# Mutational analysis of a minibinder against TonB

The target was the energy transducer TonB from Rhodanobacteraceae.

Target sequence: MSVAATPTPPAPPAAPVDIAPSQDISYNNRQPPRYPISAVRQHQQGTVYLLVLVSPDGSVQDVKVDQSSGYRDLDRAAIEAARKWKFNPGSQDGKPVGGWVKVPVQFKLSDLGF

Starting binder: MSESERKIRAFLRRFGMSRAELRAFAWEYIDNPELFRDFERAGEELGINTGYPTASAALRIYARLVRRRRARQ

Computed backbone of the complex, before any changes:
């Protein structure tokens, strides 16, 4: 008799809690991703949702794609941009804390004049 | 009105172009590999990195290309 066991892979370090680190105050919003030329030529648009691991000092430790735009080039461009971002870390008991932050990155051709 | 739209309108006034003319001009350079090479060279001359730039930077490149085309006429 076999038992259907669903081995759960080890959970990654705690999933981001949207309320711990803040993405709303960041100089990183001043460095938008570059729109890949191959994506422009193919009229690709969409939104990439990233999970960004923010350190207590506001730097980016890791970036993962939470939800793909459907286009590999757009996803890569979003990741490359996010790695350069700085965030305001969260706060707990007066101390800066890091954590995962979900960040939407939108690619619209109209932003480029098309 | 978005920042991109404001910059596009300023460009159109500066060069006496309609939005349709700018769109056609831009797509001509995007769709034609040899013209895109010219677009990339113009960007390099302006210190703009590879890849398709932000709207503001793209319009600077287009301004250079429009002037270059008009100078040949």
């Amino acid at each position: 008799m076999s038992v259907a066991a669903t081995p759960t892979p080890p959970a990654p370090p705690a999933a981001p809690v949207d309320i711990a680190p803040s993405q709303d105050i960041s100089y990183n919003n001043r460095q938008p991703p570059r729109y890949p030329i191959s994506a422009v030529r193919q009229h690709q648009q969409g939104t990439v949702y990233l999970l960004v691991l923010v350190s207590p000092d506001g730097s980016v430790q890791d970036v993962k794609v939470d939800q793909s735009s459907g286009y590999r080039d757009l996803d890569r461009a979003a990741i490359e941009a996010a790695r350069k971002w700085k965030f305001n870390p969260g706060s707990q008991d007066g101390k800066p804390v890091g954590g995962w932050v979900k960040v939407p990155v939108q690619f619209k051709l109209s932003d480029l004049g098309f | 009105m978005s920042e991109s739209e404001r910059k596009i309108r300023a460009f159109l006034r500066r060069f006496g172009m309609s939005r349709a003319e700018l769109r056609a001009f831009a797509w001509e350079y995007i769709d034609n590999p040899e013209l895109f090479r010219d677009f990339e060279r113009a960007g390099e001359e302006l210190g703009i990195n590879t890849g398709y730039p932000t709207a503001s930077a793209a319009l600077r490149i287009y301004a250079r290309l429009v002037r270059r085309r008009r100078a040949r006429q």

All structures and binding outcomes here are predictions drawn from modelled interfaces, and none was measured.

## Binder helix 3 and the following loop

The first variant, P33V+Y52T, altered binder Pro33 in helix 3 and Tyr52 in the loop after it. Neither had assignable contacts, because the starting design, which served as the template, could not be placed reliably on the target. Computed binding went down. The variant's placement was also uncertain, leaving no structural explanation.

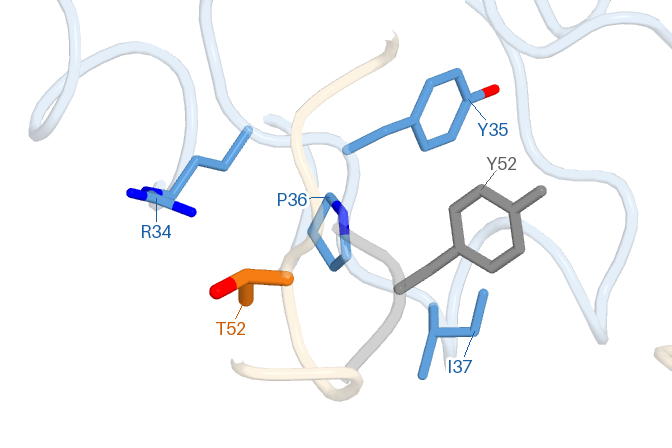
Y52T near target Arg34, Tyr35, Pro36 and Ile37, with the template overlaid on the new pose, the old side chain gray, the new one orange and target residues blue. These views use one predicted model apiece and draw its polar contacts as dashes; some don't hold up in repeat predictions, and the text doesn't count them.

Y52N alone exchanged the same tyrosine, its partners unknown, for a small polar amide. This was predicted to diminish binding. No dependable complex emerged to show what the ring had contributed.

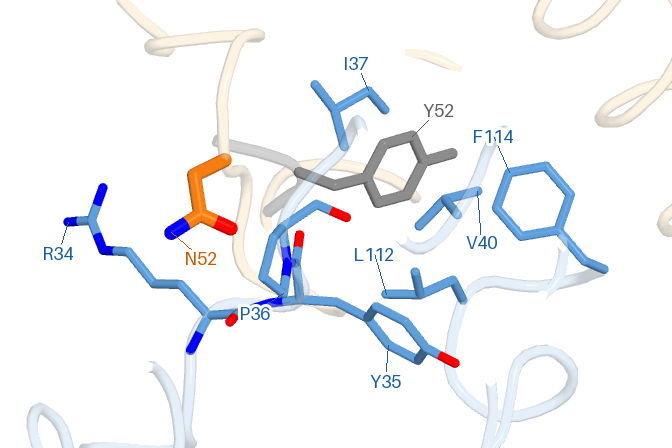
Y52N with target residues including Arg34, Tyr35, Pro36 and Ile37.

In helix 3, F36K put a charged lysine in place of binder Phe36, whose contacts were likewise undefined. Computed binding fell, and the binding mode stayed unresolved. The loss of a hydrophobic ring may have hurt either the fold or the interface.

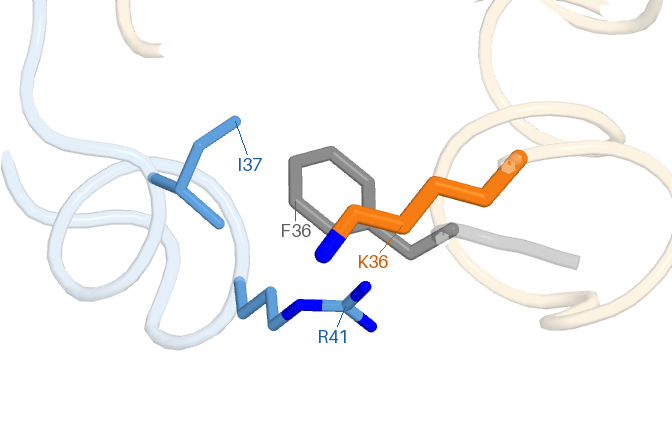
F36K beside target Ile37 and Arg41.

Y52F+T54I replaced two hydroxyl-bearing loop residues, neither with established partners, with nonpolar ones. The pair was predicted to diminish binding. The model offered no trustworthy contacts, and the two effects could not be separated.

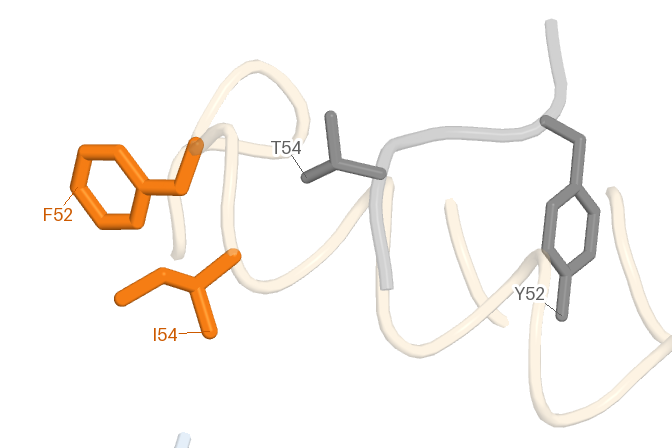
Y52F+T54I with the template overlaid on the new pose and no target residue near enough to draw.

## Positions across the binder's helices

R23M substituted neutral methionine for binder Arg23 in helix 2, which had no defined target partner. Computed binding declined. With the placement still doubtful, the decline could not be traced to any interaction.

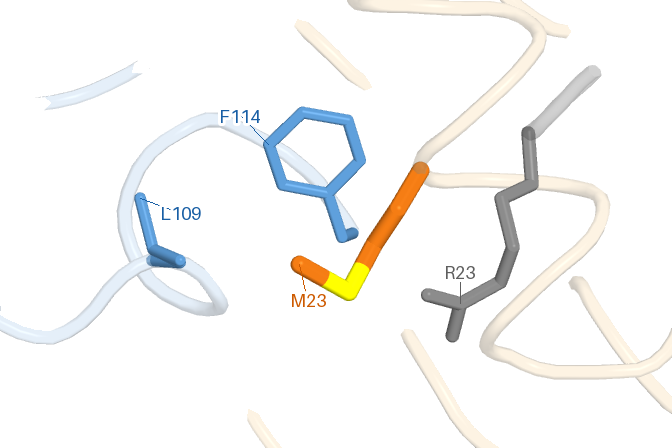
R23M with target Leu109 and Phe114.

A55M lengthened binder Ala55 in helix 4, another residue of unknown contacts. The longer side chain was predicted to diminish binding. Crowding was one possible cause, but the complex was too uncertain to show it.

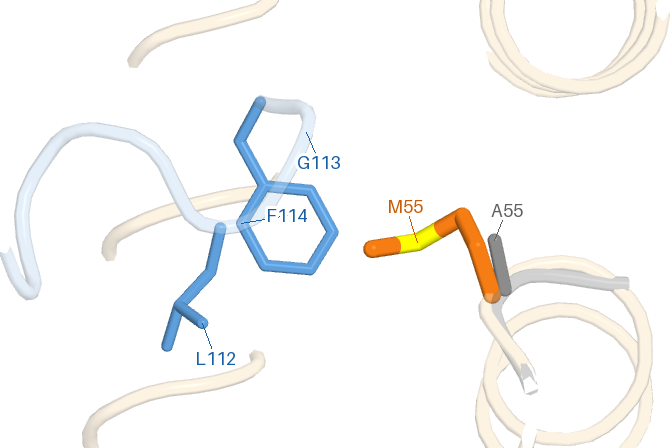
A55M near target Leu112, Gly113 and Phe114, with the template overlaid on the new pose.

S4Y+A26W introduced large aromatics at binder Ser4 in helix 1 and Ala26 in helix 2, small residues without assigned partners. Computed binding dropped. The added bulk yielded no credible docking arrangement, and either mutation could have been responsible.

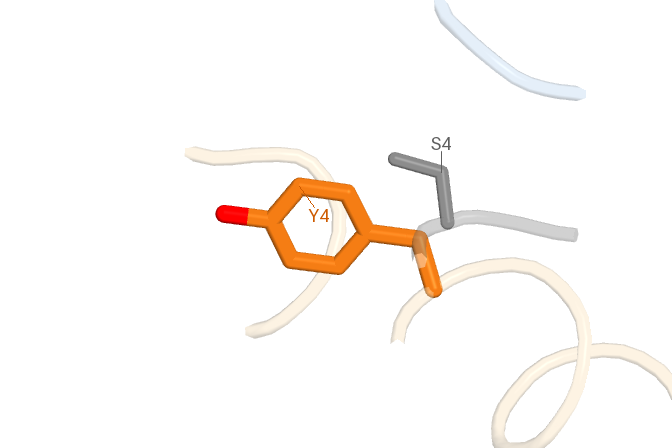
S4Y with the template overlaid on the new pose and no target residue within drawing range.

S4H+F36S enlarged binder Ser4 and reduced Phe36 to a small polar residue, with the original contacts of both undetermined. The combination was predicted to diminish binding, and its orientation remained unclear. As with F36K, loss of the ring may have mattered, although the histidine could also have contributed.

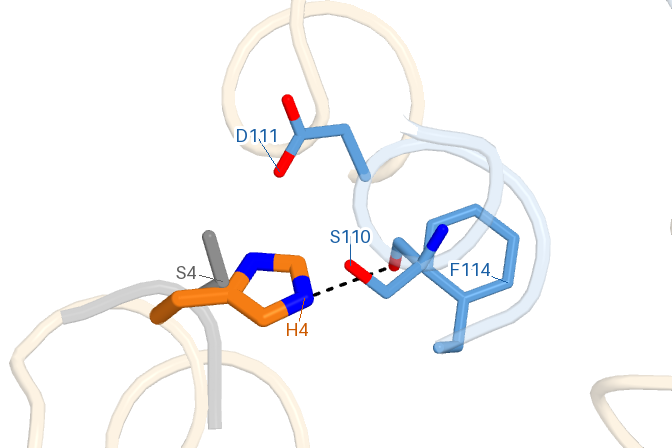
S4H near target Ser110, Asp111 and Phe114, with the template overlaid on the new pose.

Y62F removed the hydroxyl from binder Tyr62 in helix 4, whose target neighbours were also unknown. Computed binding went up, and this variant became the template. The binder now adopted a well-defined position, with its Phe62 resting against target Phe114. A plain phenyl ring probably suited this nonpolar partner better, since burying a hydroxyl without a hydrogen bond is costly.

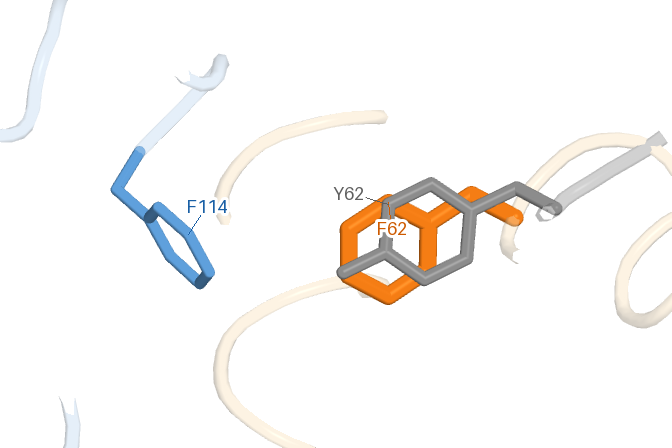
Y62F beside target Phe114.

## Backbone contacts around target Ile37 and Phe114

R23Q+G51M changed two contact sites. Binder Arg23 had lain against target Phe114 and hydrogen-bonded to its backbone, while binder Gly51 had shared a backbone-to-backbone hydrogen bond with target Ile37. Computed binding was essentially unchanged, and the template was kept. Gln23 still touched Phe114 but lost the hydrogen bond, whereas Met51 preserved the backbone bond and added packing against Ile37. The loss and gain may have cancelled, or both may have been minor.

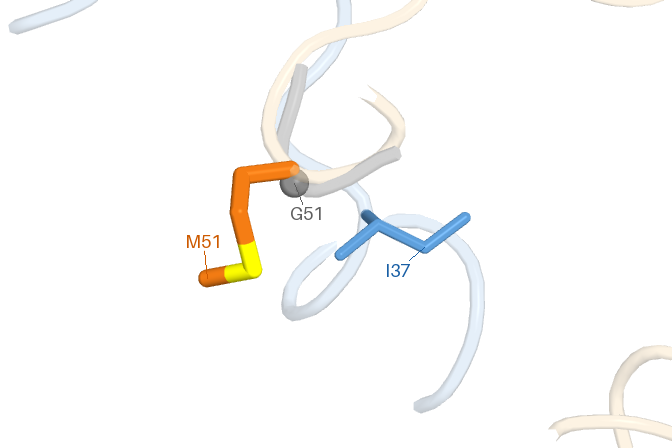
G51M beside target Ile37.

G51D+P53L altered two binder loop residues at target Ile37, where Gly51 had made its backbone bond and Pro53 had supplied packing. The pair was predicted to boost binding greatly and was carried forward into the template. Asp51 kept the bond to Ile37, and Leu53 kept the packing while adding a backbone-to-backbone hydrogen bond with target Tyr35. Elsewhere, binder Ile8 gained contact with target Asp111, and binder Ile30 lost a backbone hydrogen bond to target Arg41.

Unlike proline, leucine has a backbone NH to donate, which may have let the loop pair more fully with the target's main chain. Neither mutation was tested alone, however, so the gain belonged to the pair.

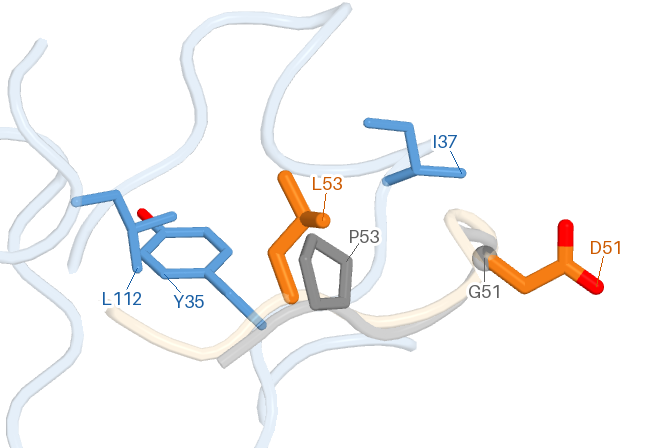
G51D+P53L with target Tyr35, Ile37 and Leu112.

## Side chains facing target Leu112, Ile37 and Arg41

A58G deleted the methyl group of binder Ala58 in helix 4, which had only grazed target Leu112. Predicted binding held about level, and the mutation was not adopted. Gly58 had no persistent target contact; binder Tyr52 gained packing with target Tyr35, and binder Ile30 lost it with target Val40. The methyl group apparently contributed little.

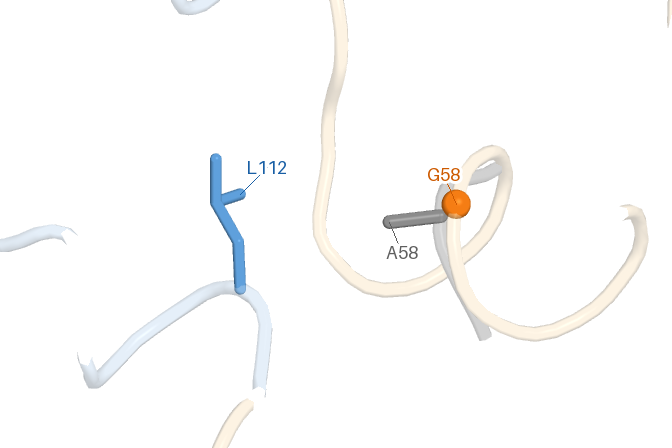
A58G near target Leu112.

F36Y added a hydroxyl to binder Phe36, which sat against target Ile37 and Arg41. Computed binding stayed much the same, so the template retained phenylalanine. Tyr36 touched the same two residues. Together with the earlier lysine and serine variants, made on a different template, this suggested that the ring was the useful feature, covering the isoleucine and perhaps the arginine's aliphatic stem.

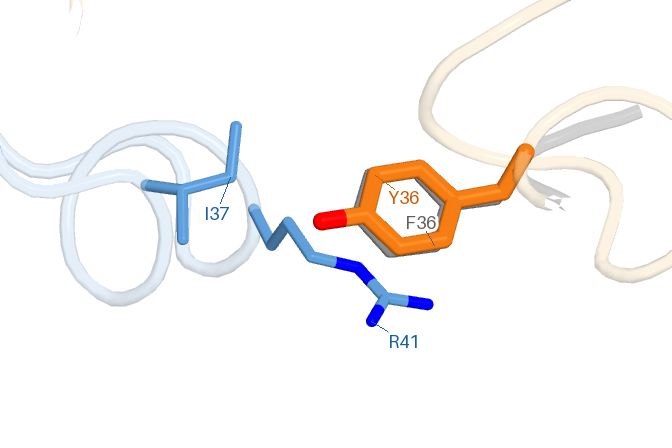
F36Y with target Ile37 and Arg41.

F39V shrank binder Phe39 in helix 3, which had made only marginal contact with target Ile37. The mutation was predicted to diminish binding. Val39 made no lasting contact with the target, while binder Ile30 lost its packing with target Val40 and regained its backbone bond to target Arg41. Because its direct contact was so light, Phe39 may have mattered mainly by supporting the binder's fold, a role less suited to the smaller valine, which is also a poor helix former.

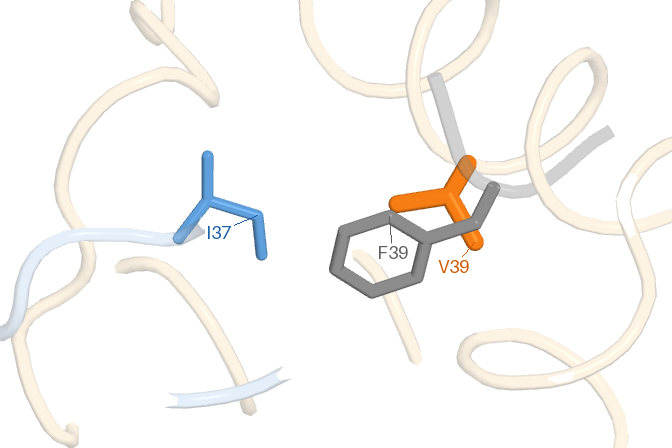
F39V near target Ile37.

## Binder helix 2 at target Phe114, with helix 4 and the loop

R23I+A58L replaced binder Arg23, which had packed and hydrogen-bonded with target Phe114, and binder Ala58, which had brushed target Leu112. Computed binding went down. Ile23 kept only the packing, and Leu58 reached both Leu112 and Phe114. Binder Trp27 also lost its hydrogen bond to the Phe114 backbone, and binder Ser4 and Ile8 lost contact with target Asp111, although the backbone of binder Ile30 bonded to target Arg41 again. The extra nonpolar contact apparently failed to offset these losses, which could not be assigned to either mutation alone.

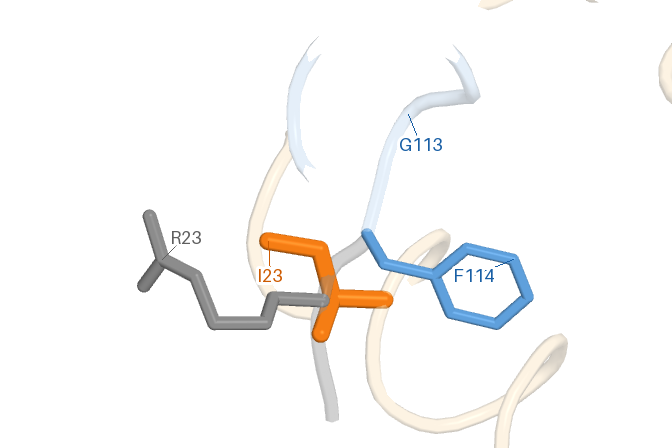
R23I with target Gly113 and Phe114.

A26W+L53E changed binder Ala26, which had nestled against target Phe114, and binder Leu53, which had touched target Ile37 and paired with the backbone of target Tyr35. Computed binding fell sharply, and the binder could no longer be positioned with confidence. Tryptophan may have crowded Phe114, consistent with the earlier variant containing A26W, or glutamate may have placed a charge against nonpolar Ile37. Neither cause was isolated.

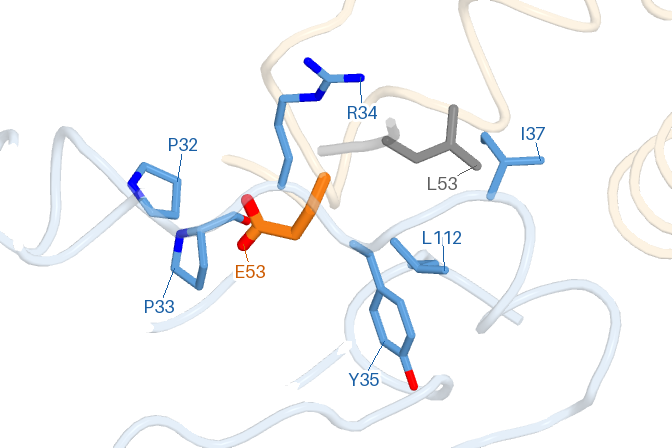
L53E with target residues including Arg34, Tyr35, Ile37 and Leu112.

## The interface as a whole

The best design carried G51D+P53L+Y62F. Its computed binding was far above that of the starting design, and its interface was modelled with confidence.

Final binder: MSESERKIRAFLRRFGMSRAELRAFAWEYIDNPELFRDFERAGEELGINTDYLTASAALRIFARLVRRRRARQ

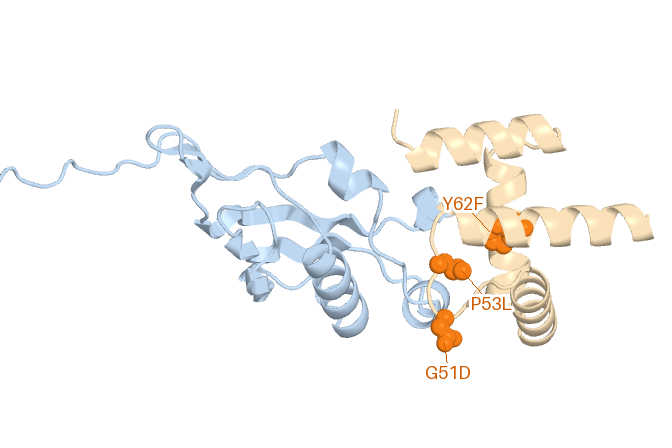
The final complex, with the target pale blue, the binder pale orange and the side chains from G51D+P53L+Y62F as orange spheres.

The predictions favored a binder that engaged two stretches of TonB. In one, target Phe114 was surrounded by binder Arg23, Ala26, Trp27, Ile30 and Phe62, with Arg23 and Trp27 also hydrogen-bonding to its backbone. This site preferred phenylalanine to tyrosine at binder position 62, and probably a small residue at 26 and a long polar one at 23. Binder Ser4, Ile8 and Leu22 extended the patch over target Asp111 and Gly113.

In the other, the predictions favored main-chain pairing of binder Asp51 and Leu53 with target Ile37 and Tyr35, probably helped by a nonpolar residue with a free backbone NH at position 53. Binder Tyr52 covered target Arg34 and Pro36, and either phenylalanine or tyrosine served at binder position 36. Binder Trp27 and Ile30 bridged the two stretches through target Val40, and binder Asp31 hydrogen-bonded to target His43.

The predictions argued against removing the rings at binder positions 36, 39 and 52, making position 23 nonpolar or putting methionine at 55. On the weaker evidence of paired mutations, they also disfavored bulk at 4 and 26 and a negative charge at 53.